The binder covered a patch of auracyanin, a protein from Chloroflexia, where several loops and adjoining helical residues presented nonpolar side chains interspersed with polar ones. It was a 64-residue minibinder with three helices. All structures and effects on binding described here were computed, and none of the designs was made or assayed.

Target sequence: MFSKVRTLMAGVAVVGAFALSACGGGGGGGGGGGLTLDTGDAISFKETSLSAAANTPVTLTYNNKSAGLQHNFVLVKGGDDVAAEVNTAGQGEADYVPKGNENVLAAGTVLDSGKSETINIPALPAGTYTYICTFPAHYDAGMKGTLTVK

Starting binder sequence: SVRREFREAVRRMEEYGNDLRPVVQSFTAALAEGFSERTLRKMLKTIQRIERDYRRKVERRLAQ

Predicted complex (target, then binder):
């Protein structure tokens, strides 16, 4: 259910890297595969539900489209209880991501408004995973979403 | 009111200058949102913790 794909076509088009890594029957597309996630205007993710294929690494293009806020992306191994612990542990770190935490599956940097980055999500078993923003107070404001892997 | 406390916290935080500006920006954005009183209190507690940690770091450095 990716009704929000409109947002990142401009950025993806710039990536026009020779991503014809798709080996199979694909005709010609050079588009980069992967997920796209935008922040909302303020303290939120625009997409709060993402999907990925099981046992398959995927790249996420993360775009901070807020009006002047800083945001990051942290994918955790588990649900809300794990996410809350990771958020709390990250508050003492300069990048708000706890170092050496086995529950952090992928993390980006703190992006300024208008910036983007690519985050590599490892191959994951089928299940549901939580992603959050750990910038101070943003998780408390409800800035989270669900990655469904199937 | 929680909204009043929140606004006053923003004003106090601005006195720390650029070091806490990104946090102040988040507070300002939250005032424009329709967050519940409960959510605003959770956010306020988190930012107050960060302020205390920052103040302790500054005081320790000045004592050296």
């Amino acid at each position: 259910m990716f009704s929000k794909v409109r947002t990142l076509m401009a950025g993806v088009a710039v990536v026009g890297a020779f991503a014809l890594s798709a080996c199979g029957g694909g005709g010609g597309g050079g588009g980069g595969g992967g997920l796209t996630l935008d922040t909302g205007d303020a303290i939120s993710f625009k997409e709060t539900s993402l999907s990925a294929a099981a046992n398959t690494p995927v790249t996420l293009t993360y775009n901070n489209k807020s009006a002047g806020l800083q945001h990051n992306f942290v994918l955790v191994k588990g649900g809300d209880d794990v996410a809350a612990e990771v958020n709390t542990a990250g508050q003492g770190e300069a990048d708000y991501v706890p170092k050496g935490n086995e529950n952090v599956l992928a993390a980006g940097t703190v992006l300024d408004s208008g910036k983007s980055e690519t985050i590599n999500i490892p191959a994951l078993p089928a299940g549901t995973y939580t992603y959050i923003c750990t910038f101070p107070a943003h998780y408390d404001a409800g800035m989270k979403g669900t990655l469904t892997v199937k | 009111s929680v909204r009043r406390e929140f606004r006053e916290a923003v004003r106090r935080m601005e006195e720390y200058g650029n070091d806490l500006r990104p946090v102040v920006q988040s507070f300002t954005a939250a005032l424009a949102e329709g967050f519940s009183e409960r959510t605003l209190r959770k956010m306020l507690k988190t930012i107050q913790r960060i302020e205390r940690d920052y103040r302790r770091k500054v005081e320790r450095r000045l004592a050296q």

In the starting model, the binder's second helix ran past target Gln70, Pro136, His138, Leu69 and Ala42. A loop placed binder Phe35 against target Ile43 and Ala141, and the third helix lay along target Pro136, Ala137, Asp140 and Ala141. Each trial changed the binder alone and was compared with the current lead, initially the starting design.

The first trial combined Phe35Leu with Glu59Leu and ranked worse. The aromatic ring at loop position 35 had rested on target Ile43 and Ala141, whereas leucine met only target Ala42. Position 59, in the third helix, had no steady contact in either form, although its contribution could not be separated.

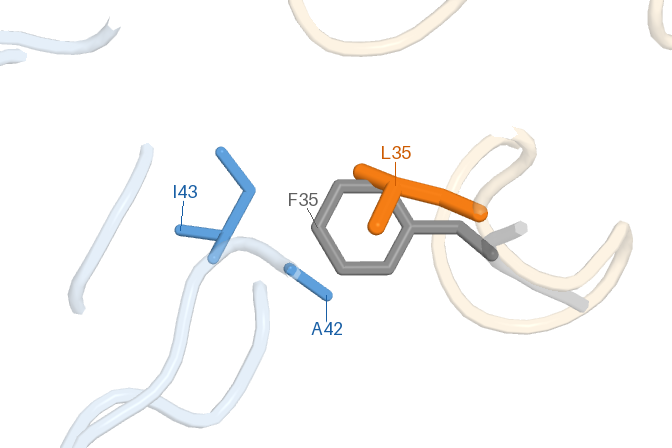
Phe35Leu beside target Ala42 and Ile43, with the old binder overlaid on the new pose; in close-ups, old side chains are gray, new ones orange and target residues blue. Dashes in these pictures mark polar contacts in a single prediction; the discussion ignores those that don't recur across predictions.

Pro22Val and Val23Gln, both in the second helix, were predicted to diminish binding in trial 2. The original residues had packed against target Gln70 and Pro136, respectively, and the variant could not be placed reliably. Losing proline's rigid ring or bringing a polar amide to a nonpolar contact might have been responsible.

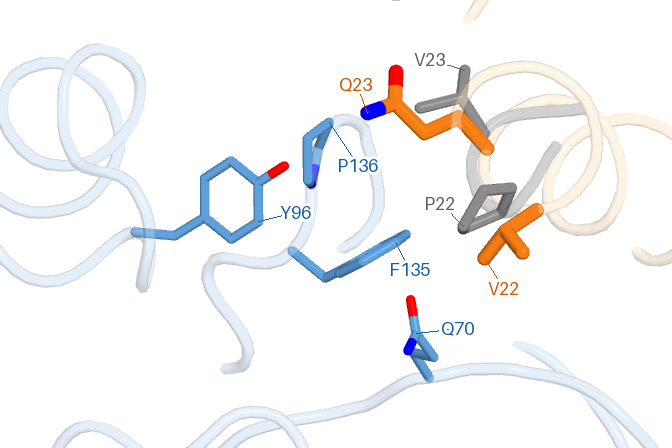
Val23Gln and Pro22Val with target Gln70, Tyr96, Phe135 and Pro136.

In trial 3, Phe35Asp with Thr39Ala ranked far worse, and its binding position was uncertain. Both original side chains had covered target Ala141, with Phe35 also reaching target Ile43. A carboxylate is costly to bury against such residues, and alanine offered less packing surface than threonine.

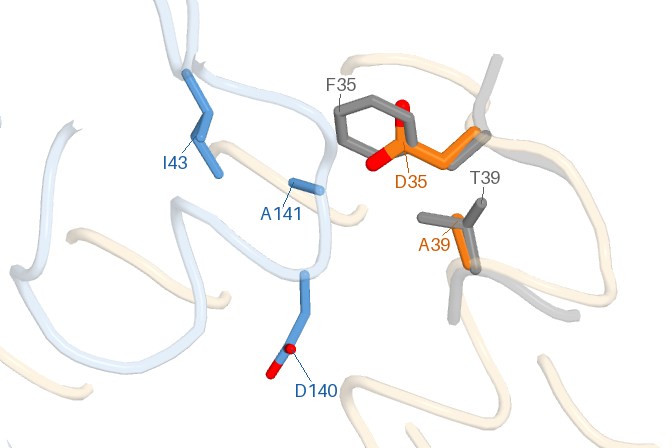
Phe35Asp and Thr39Ala, overlaid on the earlier pose, near target Ile43, Asp140 and Ala141.

Trial 4 paired Pro22Arg with Ser26Ala and was predicted to be strongly deleterious. No dependable arrangement emerged. Alanine lacked the hydroxyl with which Ser26 had hydrogen-bonded to target His138, while a long, charged side chain replaced the compact ring beside target Gln70.

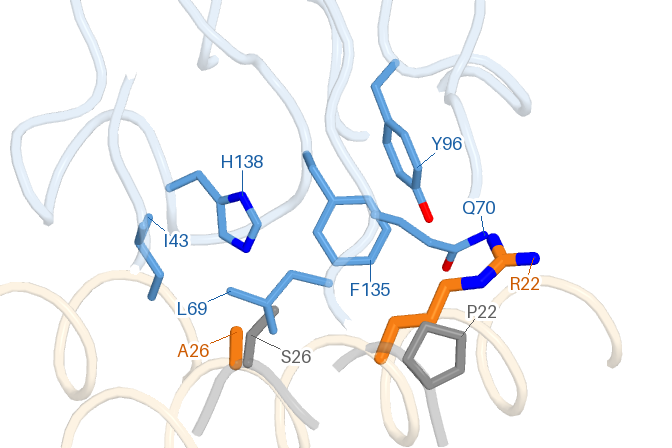
Ser26Ala and Pro22Arg amid target residues including Gln70, Phe135 and His138.

Arg7Glu and Asp53Asn, in trial 5, were predicted to boost binding, and the variant became the current lead. Neither position, in the first and third helices respectively, touched the target steadily before or after. The contacts therefore did not explain the gain.

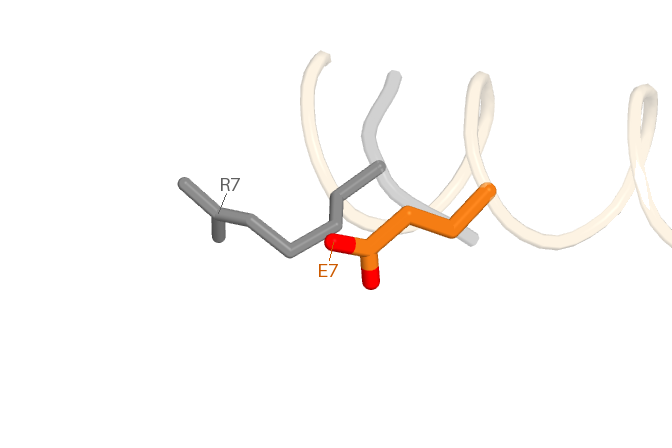
Arg7Glu, with the old binder overlaid on the new pose and no target residue near enough to draw.

The single change Ala29Gly ranked much worse in trial 6 and left the binder's placement unresolved. Alanine's methyl group had packed against target Leu69. Glycine removed that group and also tends to destabilize helices, so both packing and the second helix itself may have suffered.

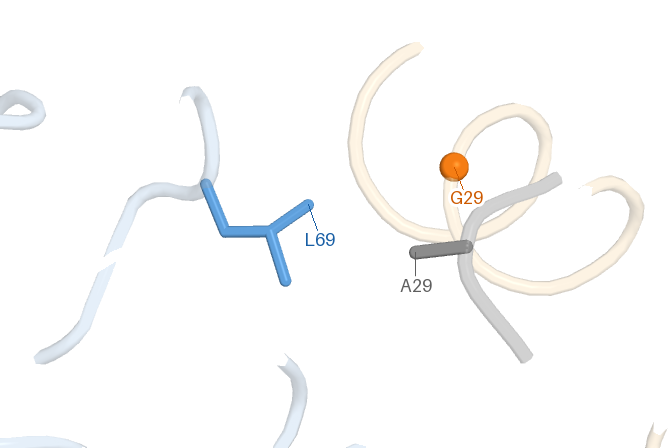
Ala29Gly, overlaid on the earlier pose, beside target Leu69.

Trial 7 introduced Val23Phe and Gln25His, a pair predicted to be neutral and not retained. Where valine had grazed target Pro136, phenylalanine packed against target Tyr96, Phe135 and Pro136. Histidine, like glutamine, only brushed target Gly68 and Leu69. New contacts appeared elsewhere, but binder Pro22 left target Phe135, and the broader interface brought no net advantage.

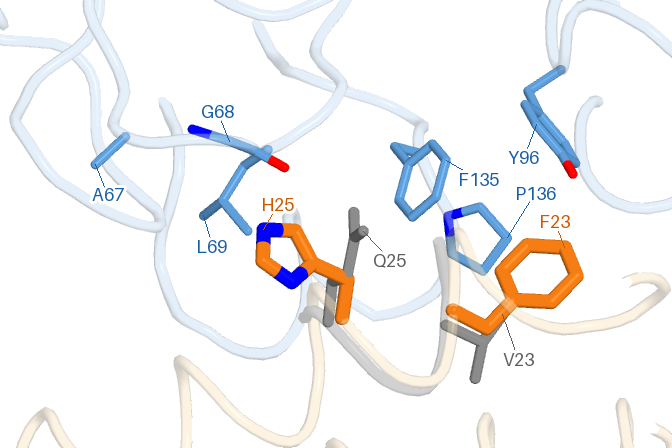
Val23Phe and Gln25His with target residues including Gly68, Leu69, Tyr96, Phe135 and Pro136.

Gln25Arg with Ala29Phe ranked better in trial 8 and supplied the next lead. Arginine packed against target Leu69, which glutamine had only skimmed, and phenylalanine extended position 29 from target Leu69 to Ala42 and Ile43. Covering this nonpolar surface plausibly offset the contacts lost between binder Glu33 and target Ala42 and between binder Phe35 and target Ala141.

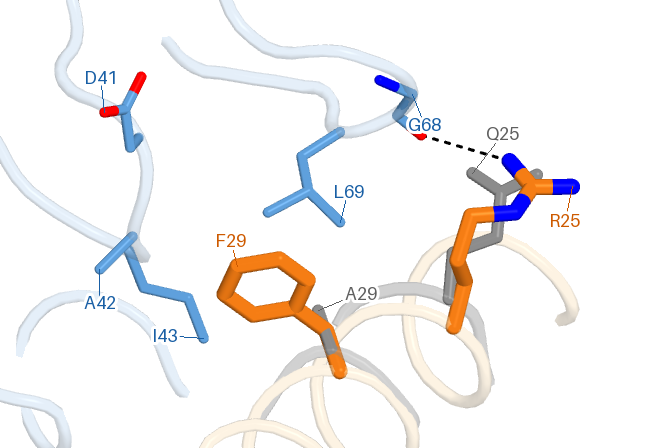
Ala29Phe and Gln25Arg near target Asp41, Ala42, Ile43, Gly68 and Leu69.

Trial 9 made the reversion Arg25Gln, which was predicted to be beneficial and was carried forward. Glutamine traded arginine's packing on target Leu69 for light contact with target Gly68, Leu69, Gln70 and Phe135. Binder Pro22 now packed against target Pro136, and binder Ser26 hydrogen-bonded to that residue's backbone, suggesting a better-seated helix. The preceding gain could now be assigned to Ala29Phe.

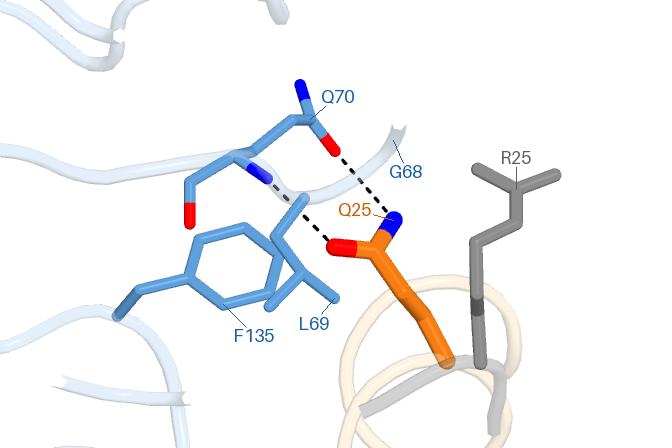
Arg25Gln among target Gly68, Leu69, Gln70 and Phe135.

Phe35Leu alone, in trial 10, was predicted to diminish binding sharply. Leucine kept no steady hold where the ring had spanned target Ile43 and Ala141, and binder Pro22 and Ser26 lost their contacts with target Pro136. Hydrophobicity was apparently insufficient without phenylalanine's reach and shape.

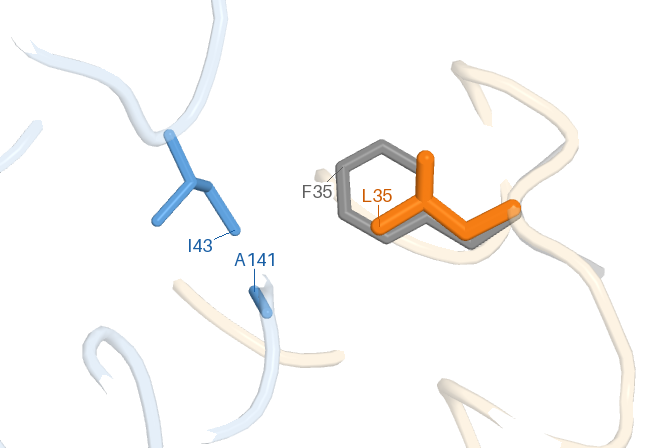
Phe35Leu beside target Ile43 and Ala141.

Trial 11, Pro22Val with Gln25Leu, ranked far below the current lead. Valine retained proline's contact with target Pro136 but not with Phe135, and leucine settled on target Leu69 in place of glutamine's broader, lighter contacts. The hydrogen bond from binder Ser26 to the target backbone also disappeared, perhaps because the helix had shifted.

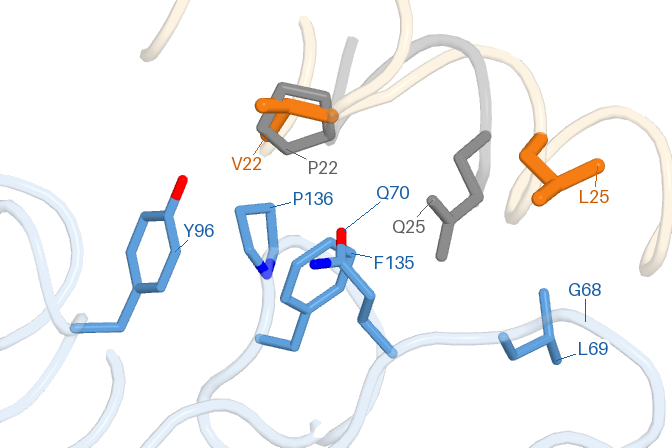
Pro22Val and Gln25Leu with target residues including Leu69, Gln70, Phe135 and Pro136.

For Ala30Gly with Phe35Leu, trial 12 predicted a large loss of binding. Position 30, previously without a steady contact, now grazed target Ile43, while leucine gave up Ile43 and only just reached target Ala141. The result resembled that of Phe35Leu alone, leaving glycine's effect unclear.

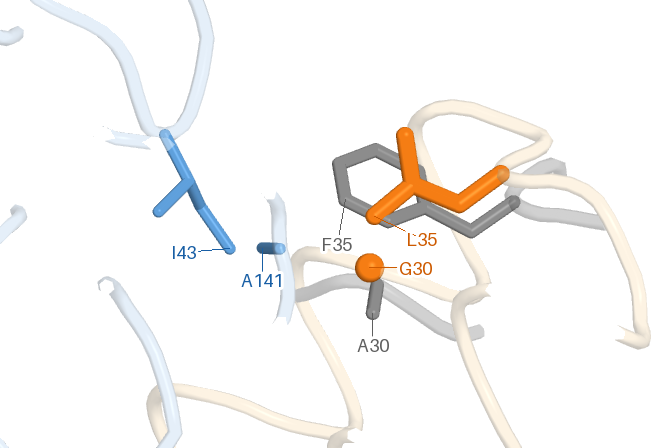
Phe35Leu and Ala30Gly near target Ile43 and Ala141.

Gln25Phe and Thr46Ile together ranked far worse in trial 13, with no trustworthy model of the complex. Thr46, in the third helix, had packed against target Gln91 and hydrogen-bonded to target Asp140, a bond isoleucine's side chain could not form. Phenylalanine may also have crowded the target loop around Leu69 and Gln70.

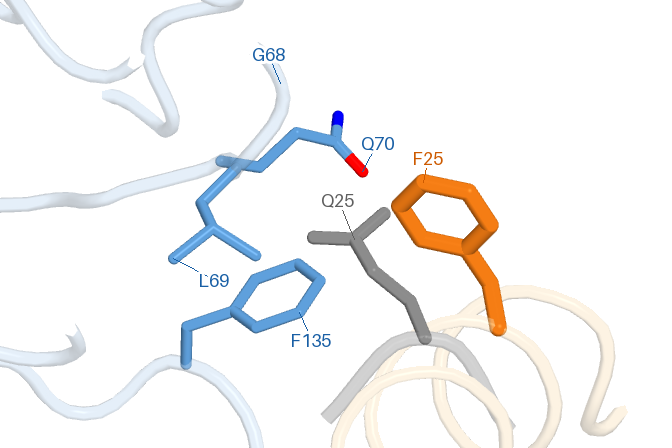
Gln25Phe, overlaid on the earlier pose, with target Gly68, Leu69, Gln70 and Phe135.

Trial 14 joined Ala9Val to Phe35Leu and was predicted to be deleterious. Position 9, in the first helix, stayed clear of the target, and leucine again failed to replace the ring on target Ile43 and Ala141. Binder Val23 gained packing on target Phe135 and Pro136, but binder Pro22 and Ser26 lost their hold on Pro136.

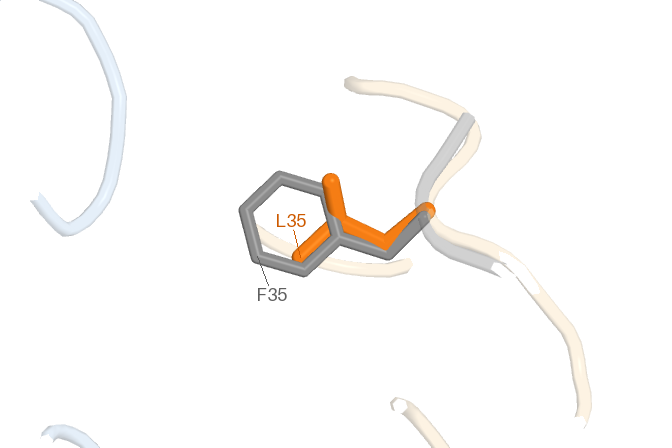
Phe35Leu, with the old binder overlaid on the new pose and no target residue within drawing range.

In trial 15, Val23Ile and Lys42Leu were predicted to diminish binding markedly. Both firmed up marginal contacts: isoleucine packed against target Phe135 and Pro136, and leucine against target Asp140. However, binder Pro22 and Ser26 disengaged from target Pro136, and a positive charge beside an aspartate was gone. Either loss might have outweighed the added packing.

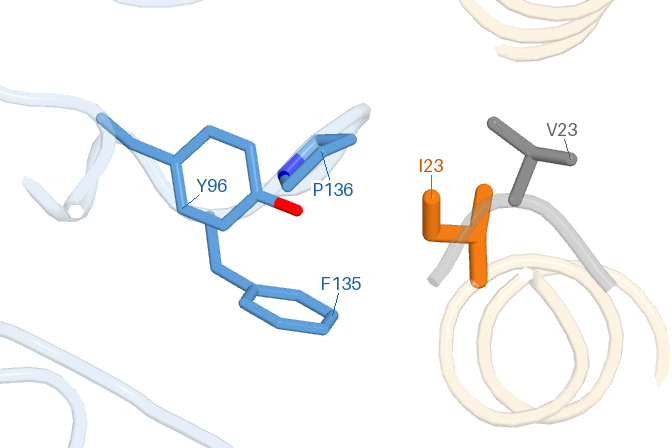
Val23Ile against target Tyr96, Phe135 and Pro136.

Trial 16 changed the third helix with Met43Lys and Ile50Ser and ranked much worse. Methionine had lain across target Ala137, Asp140 and Ala141, and isoleucine against target Gln91 and Pro136. Their polar replacements probably suited these contacts poorly, and the binder's position became indeterminate.

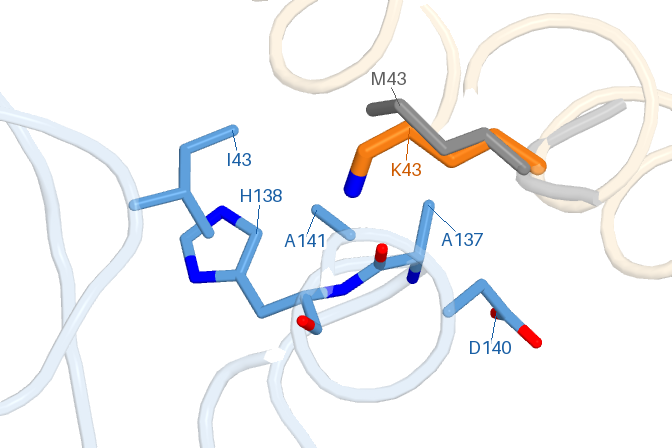
Met43Lys, overlaid on the earlier pose, near target Ile43, Ala137, His138, Asp140 and Ala141.

Phe29Met ranked worse in trial 17. Methionine preserved the ring's packing on target Ala42 and Leu69 but missed target Ile43, and binder Pro22 and Ser26 again lost their contacts with target Pro136. The flexible chain may have positioned the helix less well.

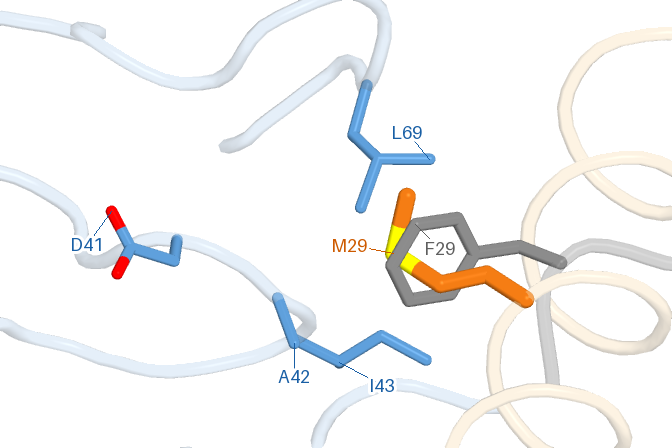
Phe29Met with target Asp41, Ala42, Ile43 and Leu69.

The combination of Gln25Arg and Met43Phe in trial 18 was predicted to be highly deleterious, and its docking was unreliable. Arginine had already compared unfavorably with glutamine beside target Leu69. A rigid ring may also have fitted poorly where methionine had conformed to target Ala137, Asp140 and Ala141.

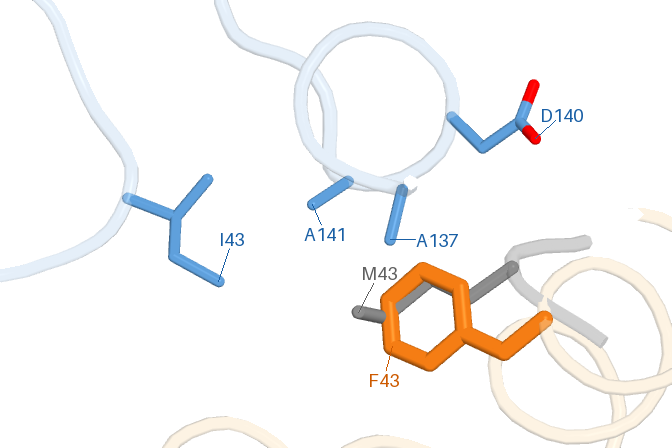
Met43Phe near target Ile43, Ala137, Asp140 and Ala141.

Leu20Pro with Phe29Ala was predicted to boost binding in trial 19 and was adopted. Alanine retained packing on target Ile43 and Leu69, while binder Glu33 took over target Ala42 and binder Gln25 packed against target Gln70. Position 20 had no steady contact in either form. Because this variant differed from the trial 5 lead only by Leu20Pro, proline appeared helpful, perhaps by shaping the second helix.

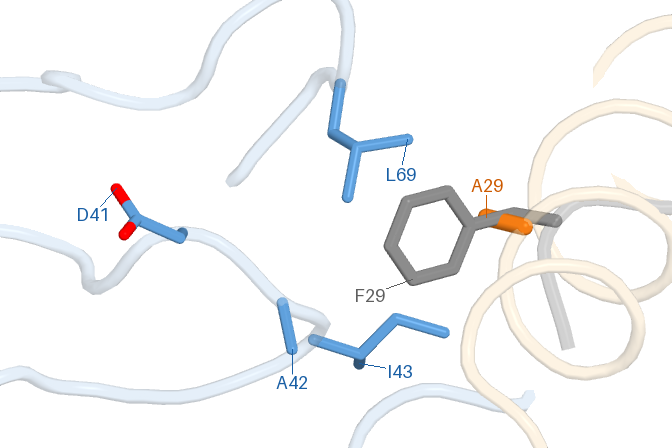
Phe29Ala with target Asp41, Ala42, Ile43 and Leu69.

This variant was the best overall and ranked far better than the starting design, with a confidently predicted interface. It retained Arg7Glu, Leu20Pro and Asp53Asn, none of which steadily touched the target.

Final binder sequence: SVRREFEEAVRRMEEYGNDPRPVVQSFTAALAEGFSERTLRKMLKTIQRIERNYRRKVERRLAQ

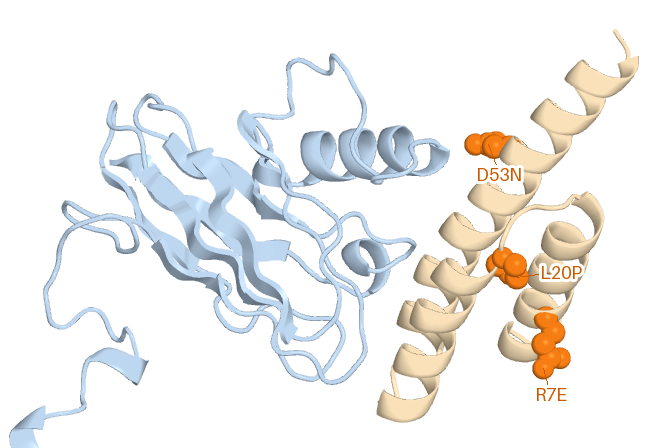
The final complex, with the target pale blue, the binder pale orange and side chains differing from the start as orange spheres.

Along the binder's second helix, the predictions favored compact Pro22 against target Phe135 and Pro136, an amide at Gln25 hydrogen-bonding to target Gln70, and a hydroxyl at Ser26 bonding to target His138 and the Pro136 backbone. At position 29, alanine or phenylalanine could cover target Ile43 and Leu69, whereas glycine was disfavored and methionine ranked below phenylalanine. In the loop, they favored aromatic Phe35 across target Ile43 and Ala141. In the third helix, the preferred designs kept Thr39 on target Ala141, flexible, nonpolar Met43 over target Ala137 to Ala141, Thr46 hydrogen-bonded to target Asp140, and Ile47 and Ile50 against target Ala137 and Gln91, respectively, although the evidence there came only from paired changes and modelled contacts. The predictions argued against leucine at position 35, charges at nonpolar contacts, and extra hydrophobic packing obtained at the expense of the Ser26 and Thr46 hydrogen bonds.